# Nanobody variants against DNA-binding protein HU-1

The target was DNA-binding protein HU-1 from *Halalkalibacterium halodurans*.

Target sequence: MNKTELIHQVAERTQMSKKDAGEVVNTVFDVIAESLAQGDSVQLIGFGNFEVRERAARKGRNPQTGEEIDIAATKTPAFKAGKQLKDAVK

Starting nanobody, numbered sequentially: EVQLVESGGGLVQPGRSLTLSCAASGFLDIGTLMGWYRQAPGKQRELVAAILARKKIYADSVKGRFTISRDNAKNSIYLQMNSLRPEDTALYYCAAFNFLSFGGPAYWGQGTQVTVSS

In silico complex, binder last:
């Protein structure tokens, strides 16, 4: 299922045009992205949690020279599926 | 489980205003689309206005006359209907749709009647 097909399913379920359903779908993803960009998580009951995971700064090693190097902290978006969603794929 | 209760309908003259209210009992999250639909006798139910987060959507027939709003503290949505016309006569339903809860149901109120007549 691609984004266009997802929008079609939303339009059918909500009895609205595909254009309006597209605006709804885009708004959901925009709000999730904006929240994560601010460092906040998004908890969707019955579905899962969108969050930012941070890996702390650490030491690594240059594979060419063997010298110790600093590896900067990183942030990555992540999704943690809730129980209802996990059960749905069993 | 969510229950939706509409209020504010009535009989009004053309050109007048009404405010509809829909109170939700139960939990609604930011992934819940809420809206107002209407059904006139012999016609299919149609979208009037919807709200998701800060995004508002209106049917072309009501743009500039109707305004949807949400009060999260009261777990409610409202429809301000100005410049009412006889063709706005219908049973108005509040609805809630949770797209991000797999298999989650659509919730519908029982409806509130709006009649615009001289």
């Amino acid at each position: 299922m691609n984004k266009t097909e997802l929008i079609h399913q939303v339009a059918e379920r909500t009895q609205m045009s595909k254009k309006d359903a597209g605006e709804v779908v885009n708004t959901v993803f925009d709000v999730i992205a904006e929240s994560l960009a601010q460092g906040d998580s998004v908890q969707l009951i019955g579905f899962g949690n969108f969050e930012v995971r941070e890996r702390a700064a650490r030491k690594g090693r240059n594979p060419q020279t063997g010298e110790e190097i600093d590896i900067a902290a990183t942030k990555t978006p992540a999704f943690k599926a809730g129980k209802q969603l996990k059960d749905a794929v069993k | 489980e969510v229950q939706l209760v509409e209020s504010g309908g009535g009989l009004v003259q053309p050109g007048r205003s009404l405010t509809l209210s829909c109170a939700a009992s139960g939990f609604l999250d930011i992934g819940t689309l809420m809206g107002w639909y209407r059904q006139a006798p012999g016609k299919q139910r149609e979208l009037v206005a919807a709200i998701l987060a800060r995004k508002k959507i209106y049917a072309d027939s009501v743009k500039g006359r109707f305004t949807i709003s949400r009060d999260n503290a009261k777990n409610s949505i409202y429809l301000q209907m100005n410049s009412l016309r006889p063709e706005d006569t219908a049973l108005y339903y509040c609805a809630a749709f949770n797209f991000l809860s797999f298999g989650g149901p659509a919730y519908w109120g029982q409806g509130t009647q709006v009649t615009v007549s001289s």

Every structure and effect reported here was computed rather than measured.

## CDR2 and CDR3 along the target helices

Step 1 combined I57→K and F97→S in the starting binder, the initial template, where I57 lay against target D20 and F97 against target T14. The variant was predicted to be far less able to bind. It had no reliable pose, so whether lysine could pair with the acidic D20 was unknown. Losing the large phenylalanine surface may have contributed.

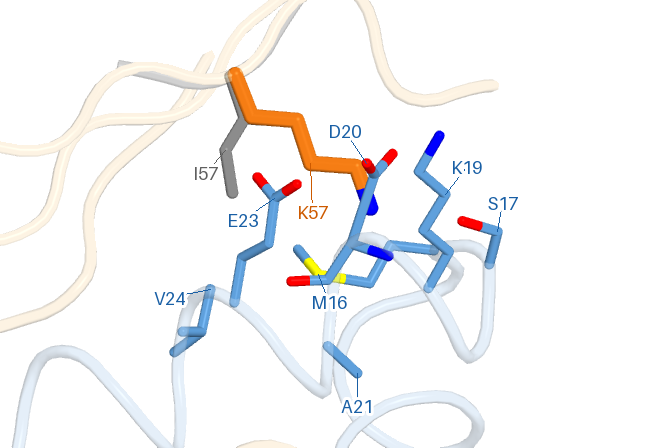
I57→K overlaid on the template pose near target D20, E23 and V24, with the old side chain gray, the new one orange and target residues blue. The close-ups each come from a single predicted structure, whose polar contacts are dashed; the text counts only contacts that most of the models share.

Step 2 paired I57→V, beside target D20, with F99→Y, whose original ring rested on target V10 and V24. Relative to the template, predicted binding deteriorated sharply, and the binder could not be placed with confidence. A hydroxyl among valines would be costly to bury, although the two mutations were not separated.

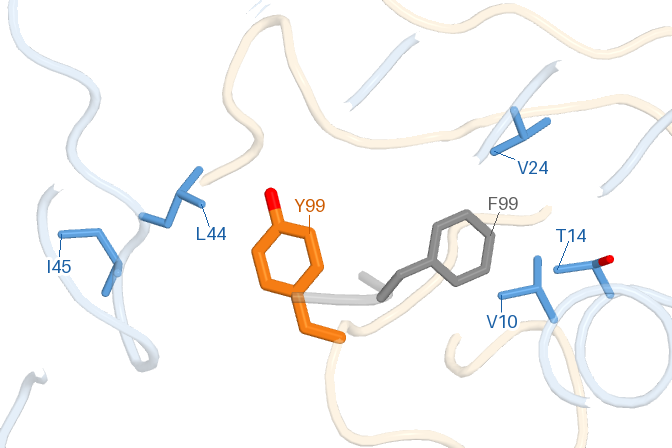
F99→Y superimposed on the template pose, with target V10, T14 and V24.

Step 3 made K56→T at a CDR2 position with no consistent target contact. The computed verdict was neutral, and the template was kept. Threonine did not engage the target either, which probably explained why removing the charge mattered little.

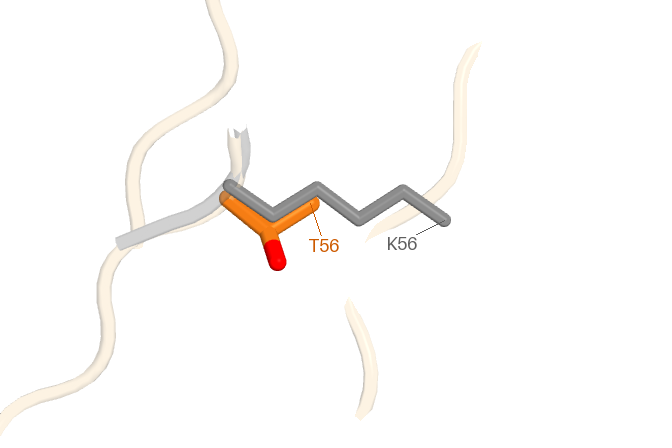
K56→T, with no target residue near enough to be shown.

Step 4 introduced I57→L, beside target D20, and S101→Q, where serine grazed target I45, G46, F47 and Q84. Predicted affinity was essentially unaltered, and neither mutation was retained. Leucine reached target E23 as well as D20, while glutamine only brushed I45 and G46. Both positions appeared to allow some variation.

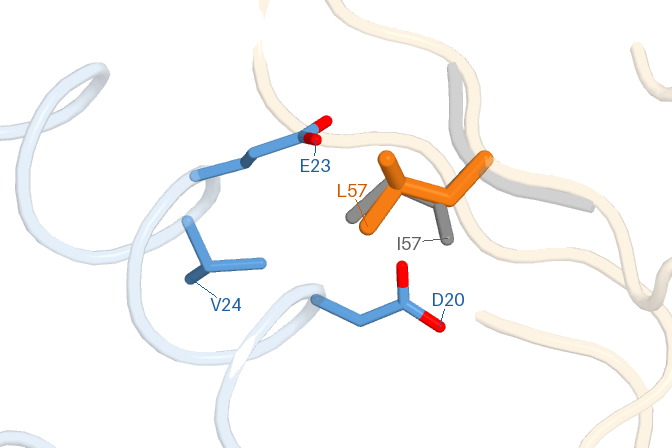
I57→L beside target D20, E23 and V24.

Step 5 combined L52→G with F97→Q. Binder L52 had covered target V24, T27 and V28, and F97 had met target T14. The variant was expected to be much less able to bind, and no dependable pose emerged. Both mutations removed hydrophobic surface, and glycine may also have loosened CDR2.

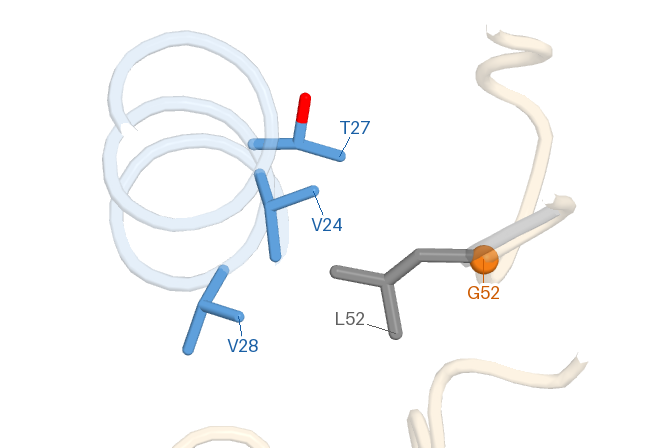
L52→G placed on the template pose, with target V24, T27 and V28.

Step 6 made F97→V alone, replacing the ring that lay on target T14. Modelled binding deteriorated against the template. Valine still contacted T14, and binder D29 gained a contact with target L44. Simply reaching T14 thus seemed insufficient, perhaps because a short, branched side chain covered it less fully than a ring.

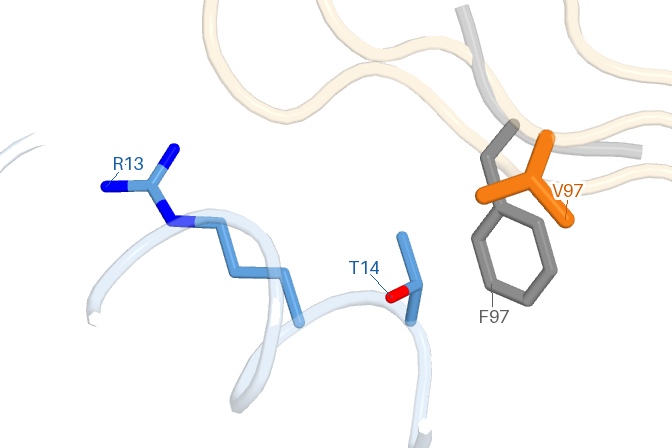
F97→V next to target R13 and T14.

## CDR1 and the other loops around target V28 and L44

Step 7 introduced G31→L in CDR1, where glycine had only skimmed target L44. The prediction was a gain, and this variant became the template. Leucine lay against target V28, V31, I32 and L44. It probably buried a nonpolar patch between helix and strand that glycine, having no side chain, had left uncovered.

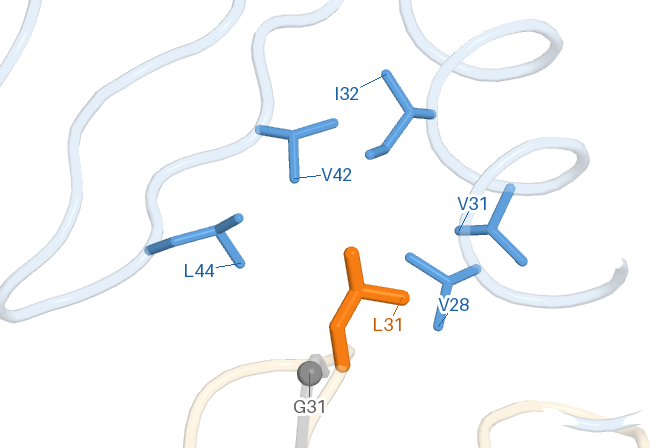
G31→L among target V28, V31, I32 and L44.

Step 8 made L31→R, replacing the leucine on target V28, V31, I32 and L44. Predicted affinity was compromised. Arginine contacted target V42 instead, and binder R54 lost its salt bridge to target E34, although binder Y37 gained contact with target Q15. The charged side chain was probably a poor match for the hydrophobic patch.

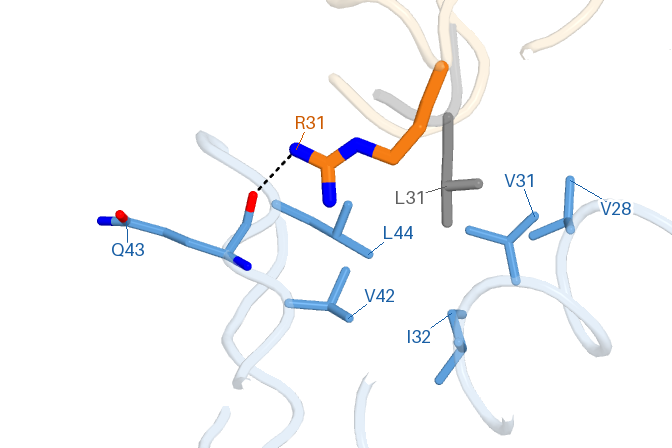
L31→R with target V28, V31, I32, V42 and L44.

Step 9 paired F97→K with F99→S, replacing one ring on target T14 and another on target V10, V24 and V28. The binder was predicted to be far less able to engage the target. Without a trustworthy pose, new contacts could not be assigned, but charged and polar side chains were plausibly poor substitutes on this largely nonpolar surface.

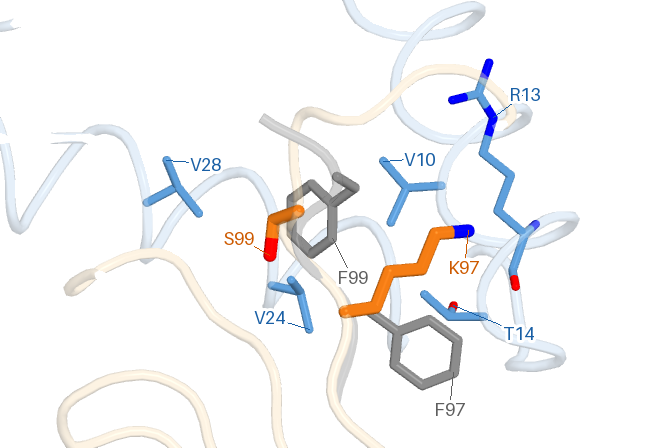
F97→K and F99→S overlaid on the template pose near target V10, T14, V24 and V28.

Step 10 made D29→A, at a residue in only marginal contact with target Q43, L44 and I45. Compared with the template, computed binding deteriorated greatly, and the pose became uncertain. Those light contacts did not explain the result. Aspartate may have helped to shape CDR1.

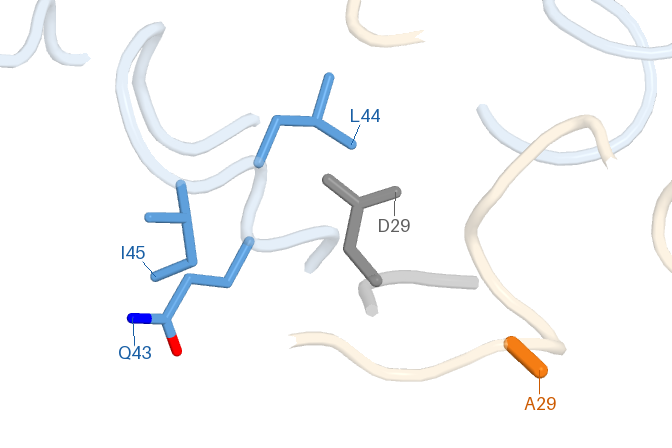
D29→A superimposed on the template pose beside target Q43, L44 and I45.

Step 11 combined L52→M, where leucine contacted target V24 and T27, with F97→Y at target T14. The modelled verdict was a loss. Methionine kept both contacts and added target V28, while tyrosine stayed on T14, so the contacts offered no clear cause. Methionine's flexibility or tyrosine's hydroxyl may have carried a cost.

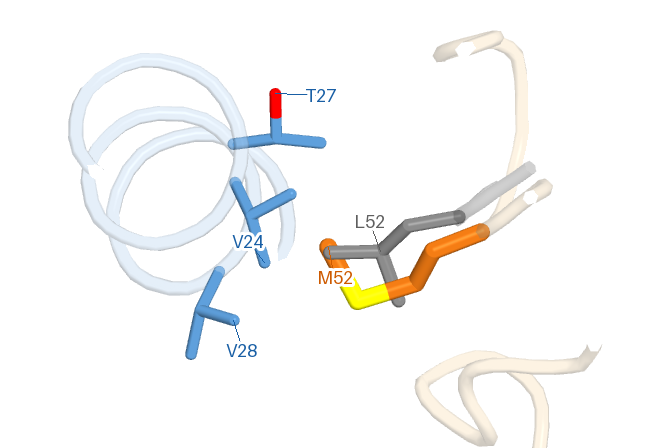
L52→M facing target V24, T27 and V28.

Step 12 introduced L31→Y and A50→M. Binder L31 had occupied the patch of target V28, V31, I32 and L44, while A50 had just reached target M16. Expected affinity was severely compromised. Tyrosine lay on target V42 instead, and methionine found no stable partner. In CDR2, L52 traded target V24 for V28, I57 gained target E23 and V24, R54 lost its salt bridge to target E34, and K55 lost its packing against target E23. Either larger side chain might have displaced the binder.

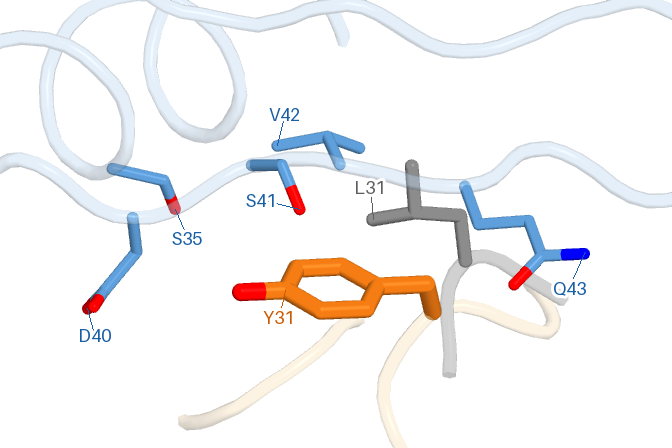
L31→Y near target S35, D40, V42 and Q43, with the template binder laid onto the variant's pose.

## CDR3 and CDR2 between target V10 and L85

Step 13 paired F99→L with F102→V. Binder F99 had rested on target V10, V24 and V28, and F102 on target L85 and A88. The variant was predicted to be better able to bind and became the template. L99 only grazed target V10, T14, V24 and V28, whereas V102 contacted target Q84 and L85 and formed a backbone-to-backbone hydrogen bond with target G46. Target Q15 also gained contacts from binder Y37 and W108 and a hydrogen bond from binder R45. Together, the smaller side chains may have let the binder settle more favorably.

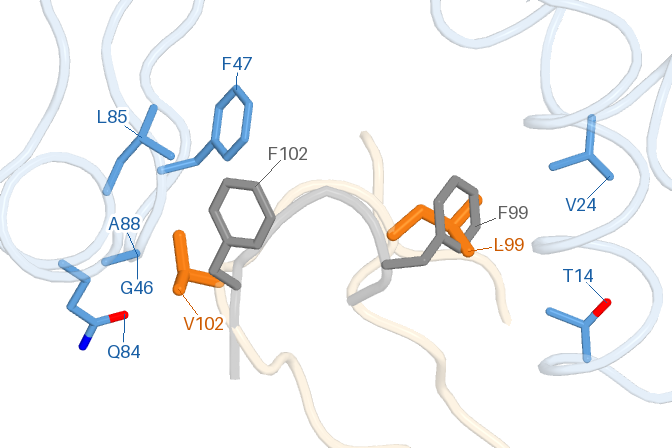
F99→L and F102→V with target T14, V24, G46, Q84 and L85.

Step 14 made K55→W, replacing a lysine that lay along target E23 and T27 and formed a salt bridge with E23. Predicted binding deteriorated relative to the template. Tryptophan contacted target E23, V24 and T27, and the hydrogen bond from binder R45 to target Q15 disappeared. The extra surface apparently did not make up for the lost charge pair.

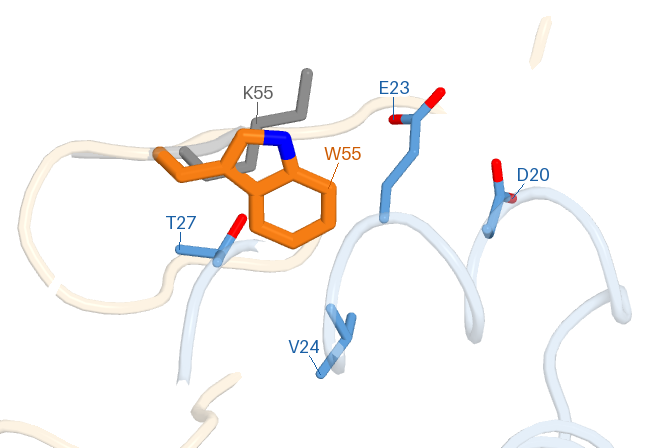
K55→W alongside target E23, V24 and T27.

Step 15 combined L52→N, at target V24 and T27, with L99→V, where leucine lightly touched target V10, T14, V24 and V28. The computed result was a large loss. V99 met target V10, but N52 made only glancing contact, and binder K55 lost its packing and salt bridge with target E23. Binder D29 and R54 gained contacts with target L44 and T27, respectively, and binder R45 now bonded to target Q15 through its backbone. A polar residue at 52 may have loosened CDR2's hold on the helix, though its effect was not isolated.

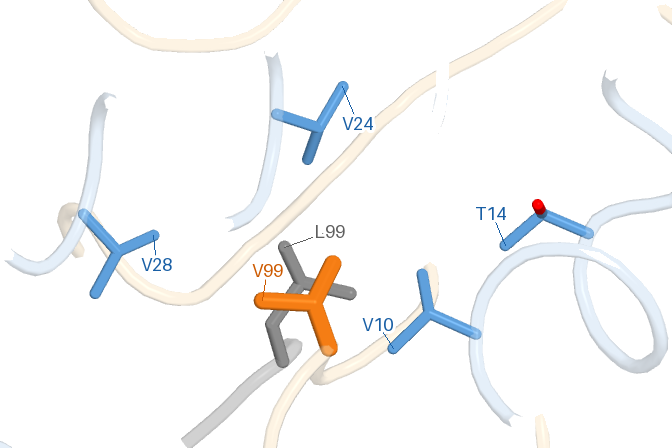
L99→V near target V10, T14, V24 and V28.

Step 16 introduced I57→V, at target D20, and N98→F, where asparagine had no persistent target contact. Predicted affinity improved, and both mutations entered the template. V57 stayed on D20, and F98 made no steady contact. Binder L52 gained target V28 and binder S101 hydrogen-bonded to the backbone of target I45, while binder R45 and W108 lost their contacts with target Q15. The benefit was possibly indirect, through loop shape, and could not be assigned to either mutation. Valine's acceptance here suggested that F99→Y had been the liability in step 2.

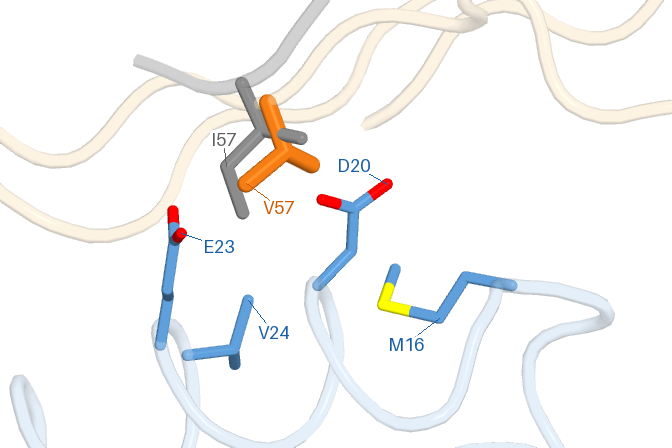
I57→V with target M16, D20, E23 and V24.

## Around target L44 to F47

Step 17 made L52→I and L100→I. Binder L52 had contacted target T27 and V28, and L100 target V28 and L44. The variant was expected to be about as able to bind as the template, which was kept. I52 shifted to target V24 and T27, I100 added target F47, and binder L99 closed onto target V10. Preserving size and hydrophobicity seemed sufficient at both sites.

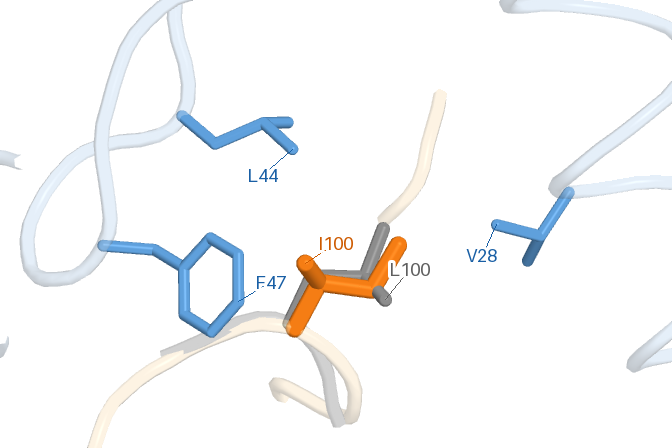
L100→I among target V28, L44 and F47.

Step 18 paired I30→L, where isoleucine brushed target V31, with S101→F, where serine hydrogen-bonded to the backbone of target I45. Modelled binding remained about the same, and neither mutation was retained. L30 had no lasting contact, while F101 lay on target I45 and G46. The new packing may have offset the lost hydrogen bond.

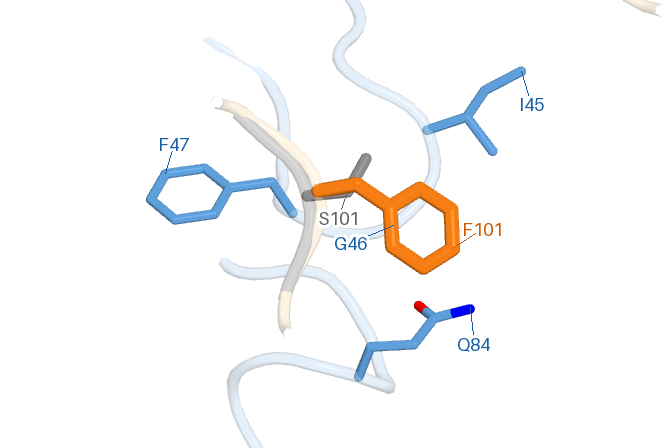
S101→F beside target I45, G46, F47 and Q84.

## The interface as a whole

The best design was the step 16 template, carrying G31→L, I57→V, N98→F, F99→L and F102→V. It was predicted to bind far better than the start, with a confidently modelled interface.

Final sequence: EVQLVESGGGLVQPGRSLTLSCAASGFLDILTLMGWYRQAPGKQRELVAAILARKKVYADSVKGRFTISRDNAKNSIYLQMNSLRPEDTALYYCAAFFLLSVGGPAYWGQGTQVTVSS

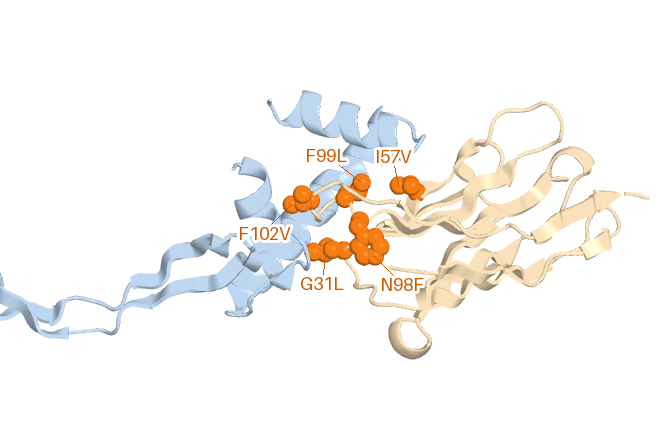
The final complex, with the target pale blue, the binder pale orange and side chains that differ from the start as orange spheres.

The predictions favored medium-sized aliphatic side chains at binder positions 31, 52 and 100, covering the surface around target V28, V31 and L44. At target T14 they favored binder F97, accompanied by the unvaried L33 and Y37, while binder F27 and L47 covered target I45 and M16. Smaller hydrophobic residues at 99 and 102 were preferred as a pair, with a backbone hydrogen bond to target G46, and V57 with F98 was likewise favored jointly. Lysine was preferred to tryptophan at 55, beside the acidic target E23, and aspartate to alanine at 29. Binder positions 30, 56 and 101 tolerated the mutations tried.

The predictions disfavored arginine at 31 and every variant that replaced F97. Variants with tyrosine at 31, glycine or asparagine at 52, or a hydroxyl-bearing residue at 99 also fared poorly, although each carried a second mutation.